Scientist: The target is a NusG-like N-terminal domain-containing protein from unclassified Euryarchaeota.

Target sequence: MDDRNLWILSYDVDGRDRSTASRVCHLIFGRKNTTTEAGITKPYEQAGFIHRPGVVWVGQSVLILPRGDAMELRRRLEGMGVSVGLGRLTIGDPDLTVFRRRRRRGTSS

Starting nanobody sequence: QLQLVESGGGLVQAGGSMRLSCAASRNIRKDLVGWHRQAPGKQRELVAKILNGVTFYADSVKGRFTISRDNTKNTVYLQMNSLKVEDTAVYYCAAEDLFRNATYWGQGTQVTVSS

The two are predicted to dock like this:
Amino acid sequence: MDDRNLWILSYDVDGRDRSTASRVCHLIFGRKNTTTEAGITKPYEQAGFIHRPGVVWVGQSVLILPRGDAMELRRRLEGMGVSVGLGRLTIGDPDLTVFRRRRRRGTSS
Amino acid sequence: QLQLVESGGGLVQAGGSMRLSCAASRNIRKDLVGWHRQAPGKQRELVAKILNGVTFYADSVKGRFTISRDNTKNTVYLQMNSLKVEDTAVYYCAAEDLFRNATYWGQGTQVTVSS
């Protein structure tokens, strides 16, 4: 991955706004959901940003991710009224291996 | 505003070690904090950054330098091992407030590595 395409994104959601905080959590980490086809309700999982290639949640409200994903996530968070900070990474490969193993999620939650 | 004060620089022999400190006037846990250096006649270059336990290093220092943070003291450190003459520079601490898109710089501390 070209490190000059990696970005760091920080967001600040008021924890007292529980509706917005829940929506942000689902956007980033995903959730379990249901769908109905031909009268039958089936479970399915909505993927969050952390399930995309190259996206890593590094704790608190901080992600490291490709530029395109960073711009999309910023736009969607700002659309929810969430403050977003954004910075560009300009040096070599970050050591993200410990975070990827601990924070990588399937299609659950 | 944010004030940054570097310390710990000086003269050291090649192969030696030195630790730089960057003390901040406020909590910097949400800031992207880094060390930069500028050798005479050269452009300032990024050495290392840290945010929330994630560290980033320039290739020229990887394996020799370690950046760390003590949030209880609002201080960021740069441990420099296996120093080379090429590491001679003024080292600057910088903190990036990602939400305000603002960067704050310290005054710099001289590191001189003698052969």

Colleague: Every structure and binding effect here comes from a prediction model, and none is measured.

Scientist: Numbering sequentially along each chain, the first candidate changes the nanobody's CDR2 loop: asparagine 52 to aspartate, phenylalanine 56 to isoleucine and tyrosine 57 to arginine. What happens?

Colleague: Originally, Asn52 hydrogen-bonds to the backbone of target Val58, Phe56 rests on target Ile8, Ile64, Leu89, Ile91 and Pro94, and Tyr57 grazes target Ile91 and Gly92. Predicted affinity hardly moves, so the starting design stays. Asp52 meets target Gln60, Ile56 touches target Leu89 and Asp93, and Arg57 forms a salt bridge with target Asp95. New polar contacts may offset lost hydrophobic ones.

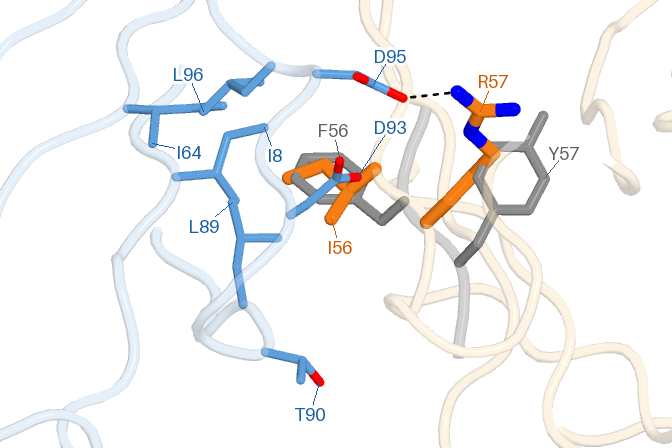
Phenylalanine 56 to isoleucine and tyrosine 57 to arginine, with old side chains gray, new ones orange and target residues, including Leu89, Asp93 and Asp95, blue. Each close-up shows one of several predicted models, with close polar atoms joined by dashes; the text goes by what most predictions agree on, which may be fewer bonds.

Scientist: What about phenylalanine 56 to valine alone?

Colleague: This takes the ring off that same hydrophobic patch. The candidate ranks higher and becomes the current lead. Val56 keeps target Leu89, Ile91 and Pro94 while giving up Ile8 and Ile64. A compact side chain may fit more easily, though the contacts alone don't explain the gain.

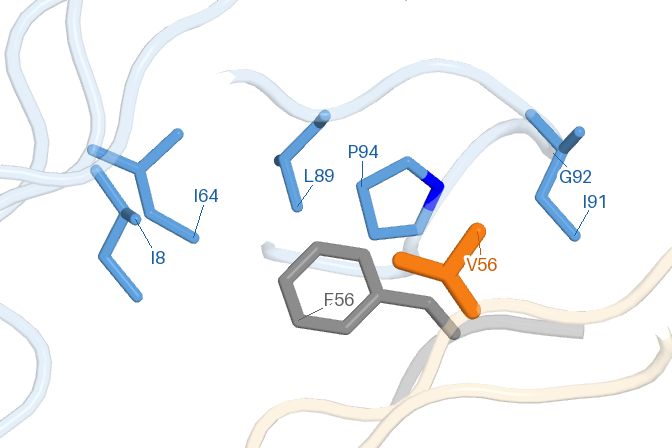
Phenylalanine 56 to valine, beside target Ile8, Ile64, Leu89, Ile91 and Pro94.

Scientist: And asparagine 52 to aspartate, valine 56 to isoleucine and alanine 102 to glutamate?

Colleague: Asn52 bonds to target Val58, Val56 lies against target Leu89, Ile91 and Pro94, and Ala102 in CDR3 has no regular partner. Predicted affinity falls sharply, and no reliable binding arrangement emerges. Asp52 and Ile56 are tolerated in the first candidate, so I suspect Glu102 or the combined negative charge, but neither is isolated.

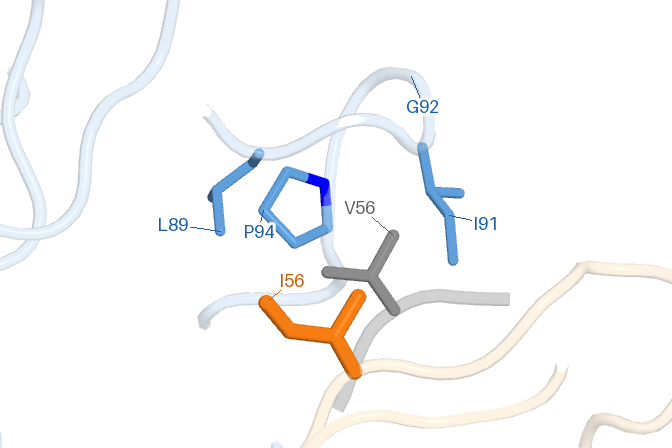
Valine 56 to isoleucine, near target Leu89, Ile91 and Pro94.

Scientist: How does phenylalanine 99 to tyrosine fare, in the nanobody's CDR3?

Colleague: The original ring lies across target Ser10, Tyr11, Asp12 and the strand from Ser83 to Gly85. The candidate ranks about level, and the current lead stays. Tyr99 keeps much of that packing and adds hydrogen bonds to target Ser10 and the Tyr11 backbone. These may only repay the cost of taking the hydroxyl out of water.

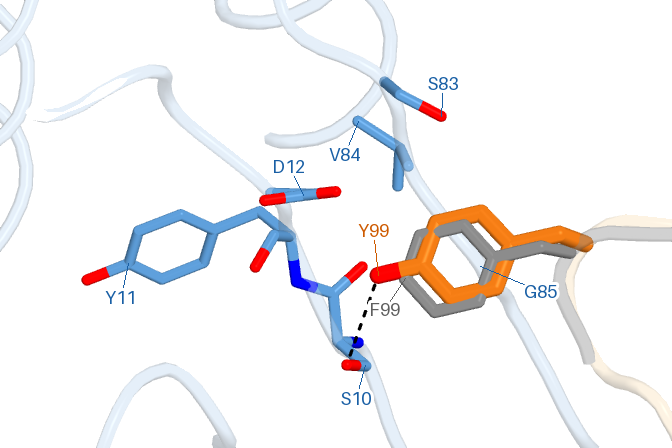
Phenylalanine 99 to tyrosine, with target Ser10, Tyr11 and Ser83 to Gly85.

Scientist: In CDR2, what of glycine 53 to leucine, valine 54 to proline and tyrosine 57 to aspartate?

Colleague: Gly53 has no lasting contact, Val54 nestles against the target's Val58, Ile64, Leu96 and Phe99, and Tyr57 skims target Ile91 and Gly92. The set is predicted to impair binding severely, leaving the nanobody's placement uncertain. Losing a flexible glycine beside a new, rigid proline could distort the loop, although the aspartate may also contribute.

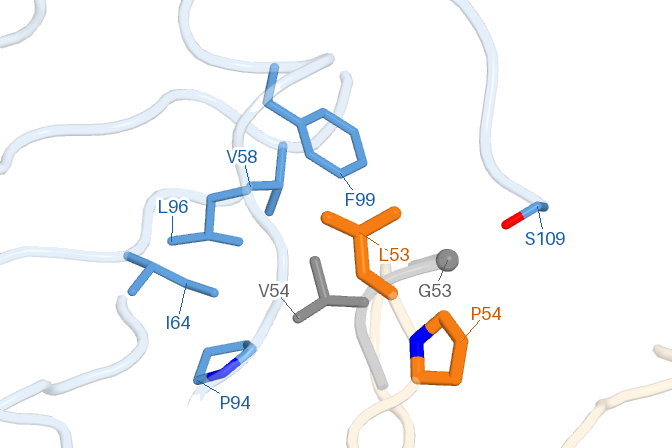
Glycine 53 to leucine and valine 54 to proline, near target Val58, Ile64 and Leu96.

Scientist: Suppose the mutations are lysine 30 to tyrosine, valine 54 to methionine and valine 56 to glutamine?

Colleague: Lys30 in CDR1 just reaches target Asp12, while the valines cover hydrophobic target residues including Ile64 and Leu89. This ranks far lower, without a dependable complex. Longer side chains, one of them polar, may suit that patch poorly, but the three effects can't be separated.

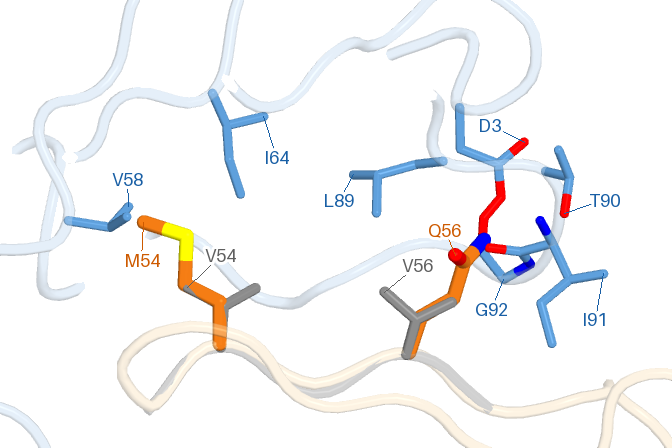
Valine 54 to methionine and valine 56 to glutamine, beside target Val58, Ile64, Leu89 and Ile91.

Scientist: What does lysine 49 to aspartate do?

Colleague: This CDR2 lysine only brushes target Arg88 and Thr90. Predicted affinity falls steeply, and there is no trustworthy structure to inspect. Such light contacts don't explain the loss; perhaps the long, positive side chain supports the nanobody's own binding surface.

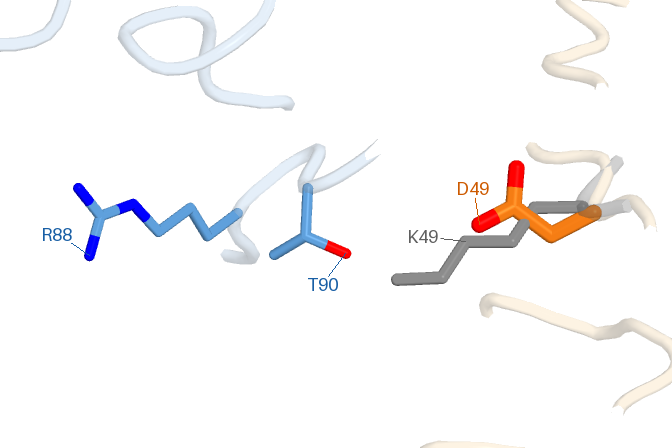
Lysine 49 to aspartate, near target Arg88 and Thr90.

Scientist: And the nanobody's phenylalanine 99 to threonine?

Colleague: That replaces the ring spanning target Ser10 to Asp12 and Ser83 to Gly85. The candidate ranks far lower and cannot be placed with confidence. Threonine is probably too small to bridge those two strands.

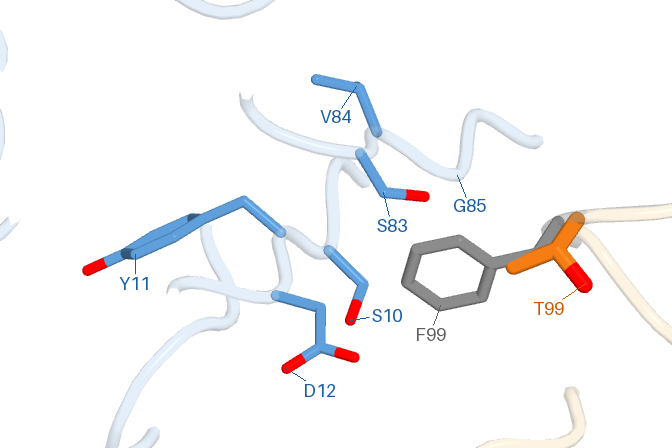
Phenylalanine 99 to threonine, beside target Ser10 to Asp12 and Ser83 to Gly85.

Scientist: How about lysine 49 to glutamate?

Colleague: Again the lysine starts in light contact with target Arg88 and Thr90. The mutation is predicted to impair binding greatly, with no convincing arrangement. Glutamate's extra length over aspartate brings no rescue, suggesting that the trouble is charge reversal or the loss of lysine itself.

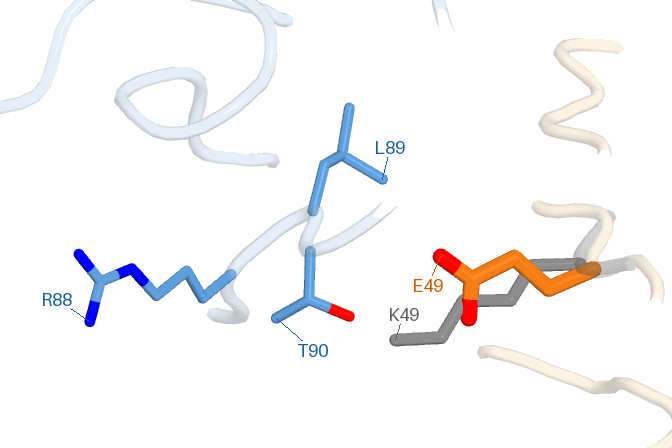
Lysine 49 to glutamate, with target Arg88, Leu89 and Thr90.

Scientist: What comes of leucine 32 to methionine, leucine 51 to tyrosine and glycine 53 to serine?

Colleague: Leu32 in CDR1 grazes target Ile8, Leu51 in CDR2 presses against it, and Gly53 has no steady partner. Predicted affinity rises, making this the current lead. The nanobody shifts: Met32 meets target Gly87, Tyr51 covers target Ile8, Ser10 and Val62 and hydrogen-bonds to that serine, and Ser53 makes a backbone hydrogen bond with target Arg101. A ring with a polar tip plausibly suits this mixed surface, but the credit belongs to the set.

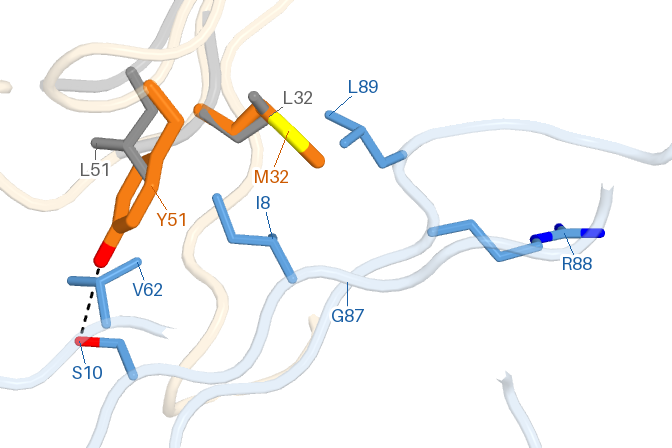
Leucine 51 to tyrosine and leucine 32 to methionine, with target Ile8, Ser10, Val62 and Gly87.

Scientist: From there, what about threonine 55 to phenylalanine, alanine 58 to phenylalanine and phenylalanine 99 to tyrosine?

Colleague: In CDR2, Thr55 pairs backbones with the target's Phe99, and Ala58 skims target Asp95 and Leu96. The nanobody's own Phe99 sits on target Ser10 and Ser83 to Gly85. The candidate ranks lower. Phe55 keeps the backbone bond, Phe58 contacts target Asp93 and Leu96, and Tyr99 bonds to target Ser10 and Tyr11. Since Tyr99 alone is neutral in an earlier design, the added CDR2 bulk seems the likelier cause.

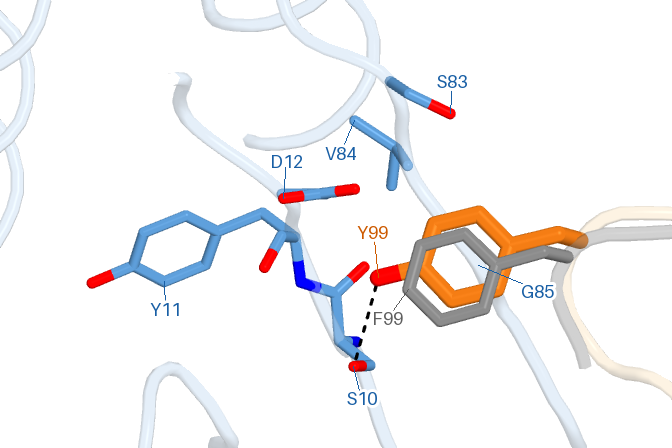
Phenylalanine 99 to tyrosine, near target Ser10, Tyr11 and Val84.

Scientist: And threonine 55 to tyrosine by itself?

Colleague: Thr55 has that backbone bond to target Phe99. Predicted affinity is essentially unchanged, so the threonine stays. Tyr55 loses the bond and only brushes target Pro94, while the nanobody's Val54 and Val56 leave target Leu89. Those contacts appear dispensable here.

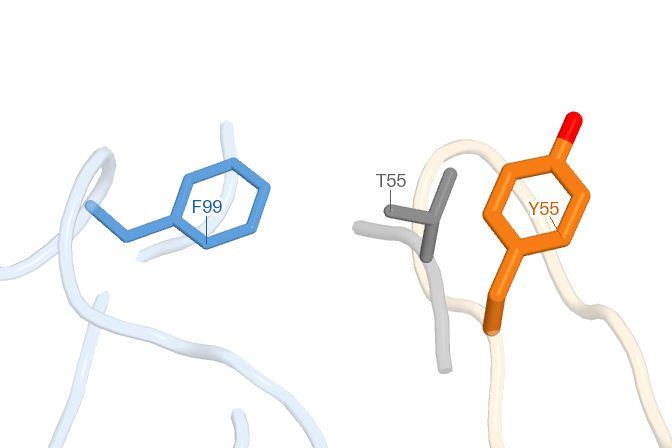
Threonine 55 to tyrosine, beside target Phe99.

Scientist: What happens with the nanobody's phenylalanine 99 to alanine?

Colleague: The ring covers target Ser10 and Ser83 to Gly85. Without it, predicted affinity falls dramatically and no credible complex remains. Alongside the threonine and tyrosine results, this suggests a need for a large aromatic side chain.

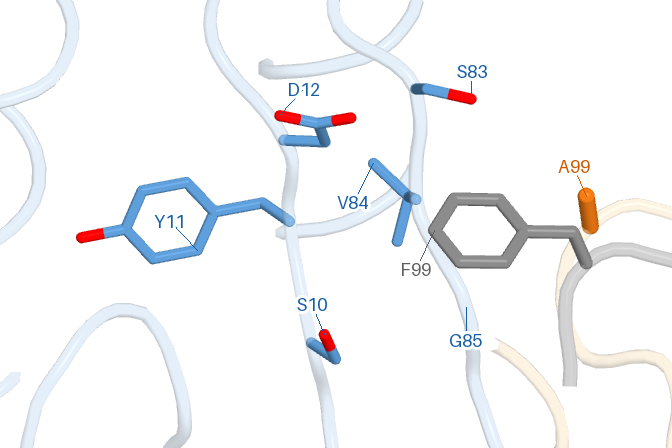
Phenylalanine 99 to alanine, with target Ser10 and Ser83 to Gly85.

Scientist: How do tyrosine 51 to phenylalanine and valine 54 to isoleucine compare with the current lead?

Colleague: Tyr51 touches target Ile8 and Val62 and bonds to Ser10; Val54 contacts target Val58, Ile64 and Leu89. Together the mutations are predicted to impair binding. Phe51 retains the hydrophobic partners but loses target Ser10, and Ile54 trades target Val58 for target Phe99. The missing hydroxyl is a plausible cause, though the larger isoleucine could matter too.

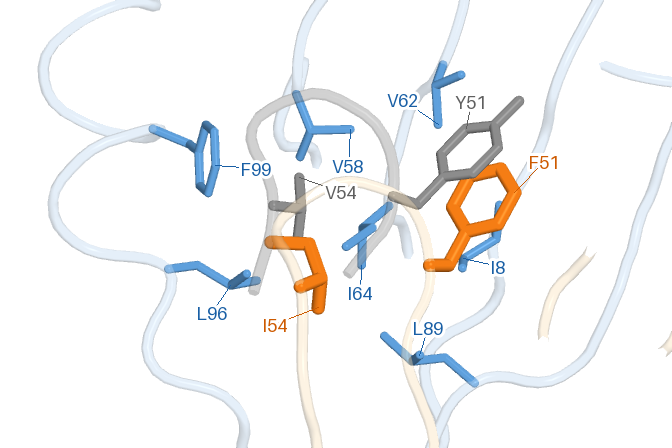
Tyrosine 51 to phenylalanine and valine 54 to isoleucine, near target Ile8, Ser10, Val62 and Ile64.

Scientist: What about lysine 30 to arginine with asparagine 101 to glycine?

Colleague: Neither Lys30 in CDR1 nor Asn101 in CDR3 consistently touches the target in the current lead. The pair is predicted to improve binding, and both are carried forward. Arg30 forms a salt bridge with target Asp12, while Gly101 still has no regular partner. Arginine's reach and broad charged tip may explain the gain, but glycine could also help CDR3 settle.

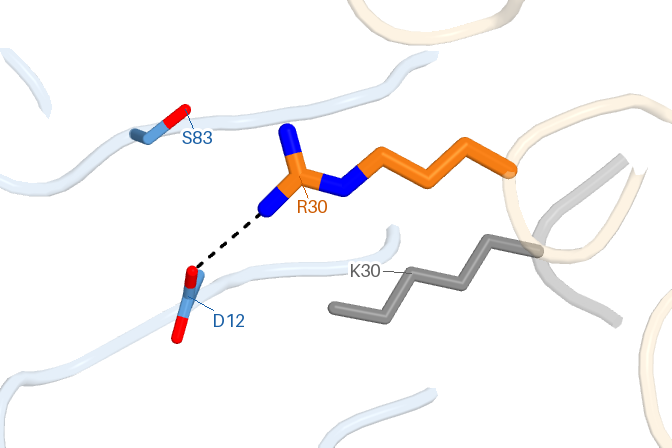
Lysine 30 to arginine, with target Asp12 and Ser83.

Scientist: And tyrosine 51 to asparagine with asparagine 52 to aspartate?

Colleague: Tyr51 engages target Ile8, Ser10 and Val62, while Asn52 now hydrogen-bonds to target Gln60 and leans on Val62. This candidate ranks far lower, with its position unresolved. Losing the ring probably removes important packing, and the new charge may add to the cost.

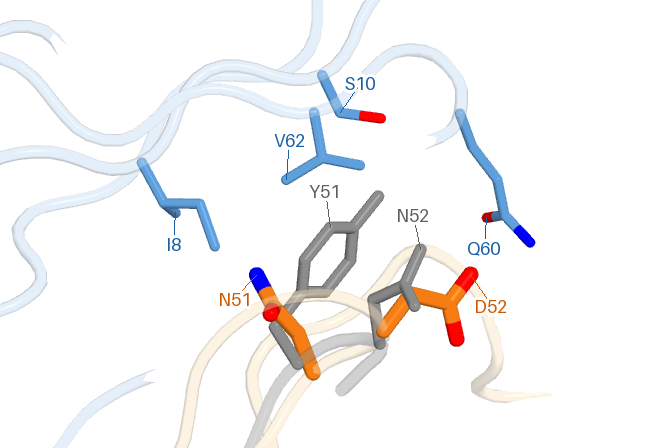
Tyrosine 51 to asparagine and asparagine 52 to aspartate, beside target Ile8, Ser10, Gln60 and Val62.

Scientist: What does tyrosine 51 to leucine do alone?

Colleague: It restores the starting residue where tyrosine contacts target Ile8, Ser10 and Val62. Predicted affinity falls heavily, and no reliable placement is found. Leucine offers neither ring nor hydroxyl, yet earlier designs accommodate it, so the other mutations or the shifted geometry may have made the nanobody dependent on tyrosine.

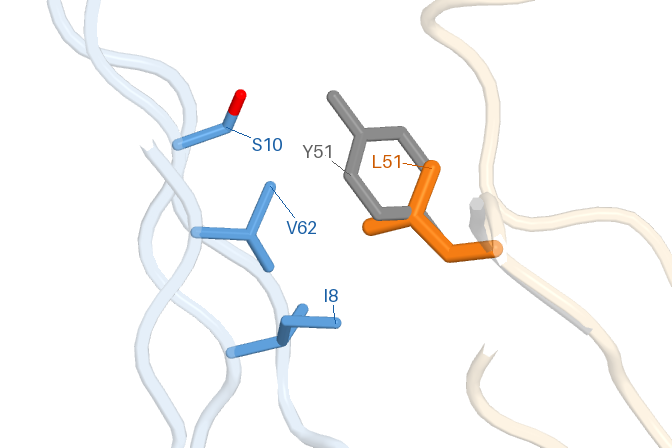
Tyrosine 51 to leucine, with target Ile8, Ser10 and Val62.

Scientist: Which design ranks highest overall?

Colleague: The one combining lysine 30 to arginine, leucine 32 to methionine, leucine 51 to tyrosine, glycine 53 to serine, phenylalanine 56 to valine and asparagine 101 to glycine. It ranks far above the start, with moderate confidence in its predicted interface.

Its sequence is: QLQLVESGGGLVQAGGSMRLSCAASRNIRRDMVGWHRQAPGKQRELVAKIYNSVTVYADSVKGRFTISRDNTKNTVYLQMNSLKVEDTAVYYCAAEDLFRGATYWGQGTQVTVSS

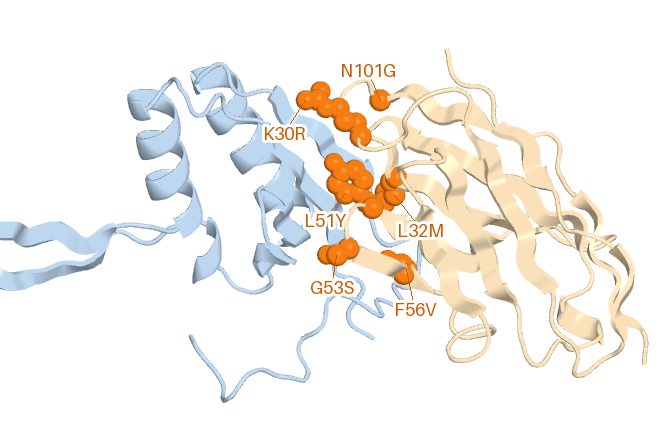
The final complex, with the target pale blue, the nanobody pale orange and side chains that differ from the start as orange spheres.

Scientist: So what does this target want from a binder?

Colleague: The predictions favor two aromatic anchors on its strands. Nanobody position 99 takes phenylalanine or tyrosine against target Ser10 and Ser83 to Gly85. Position 51 favors tyrosine, covering target Ile8 and Val62 while bonding to Ser10. Nearby, compact valines at 54 and 56 suit the hydrophobic patch around target Ile64 and Leu89.

Polar contacts complete the favored design: Arg30 pairs with target Asp12, Asn52 bonds to target Gln60, and Lys49 bonds to the backbone of target Arg88 and Leu89. The nanobody's Met32, Leu46 and Leu98 add packing, though their individual worth is unknown.

The predictions argue against acidic residues at 49, small ones at 99 and removing tyrosine from 51 in this design. Less certainly, because the mutations come in groups, they discourage proline or longer side chains at 54, glutamine at 56 and extra bulk at 58.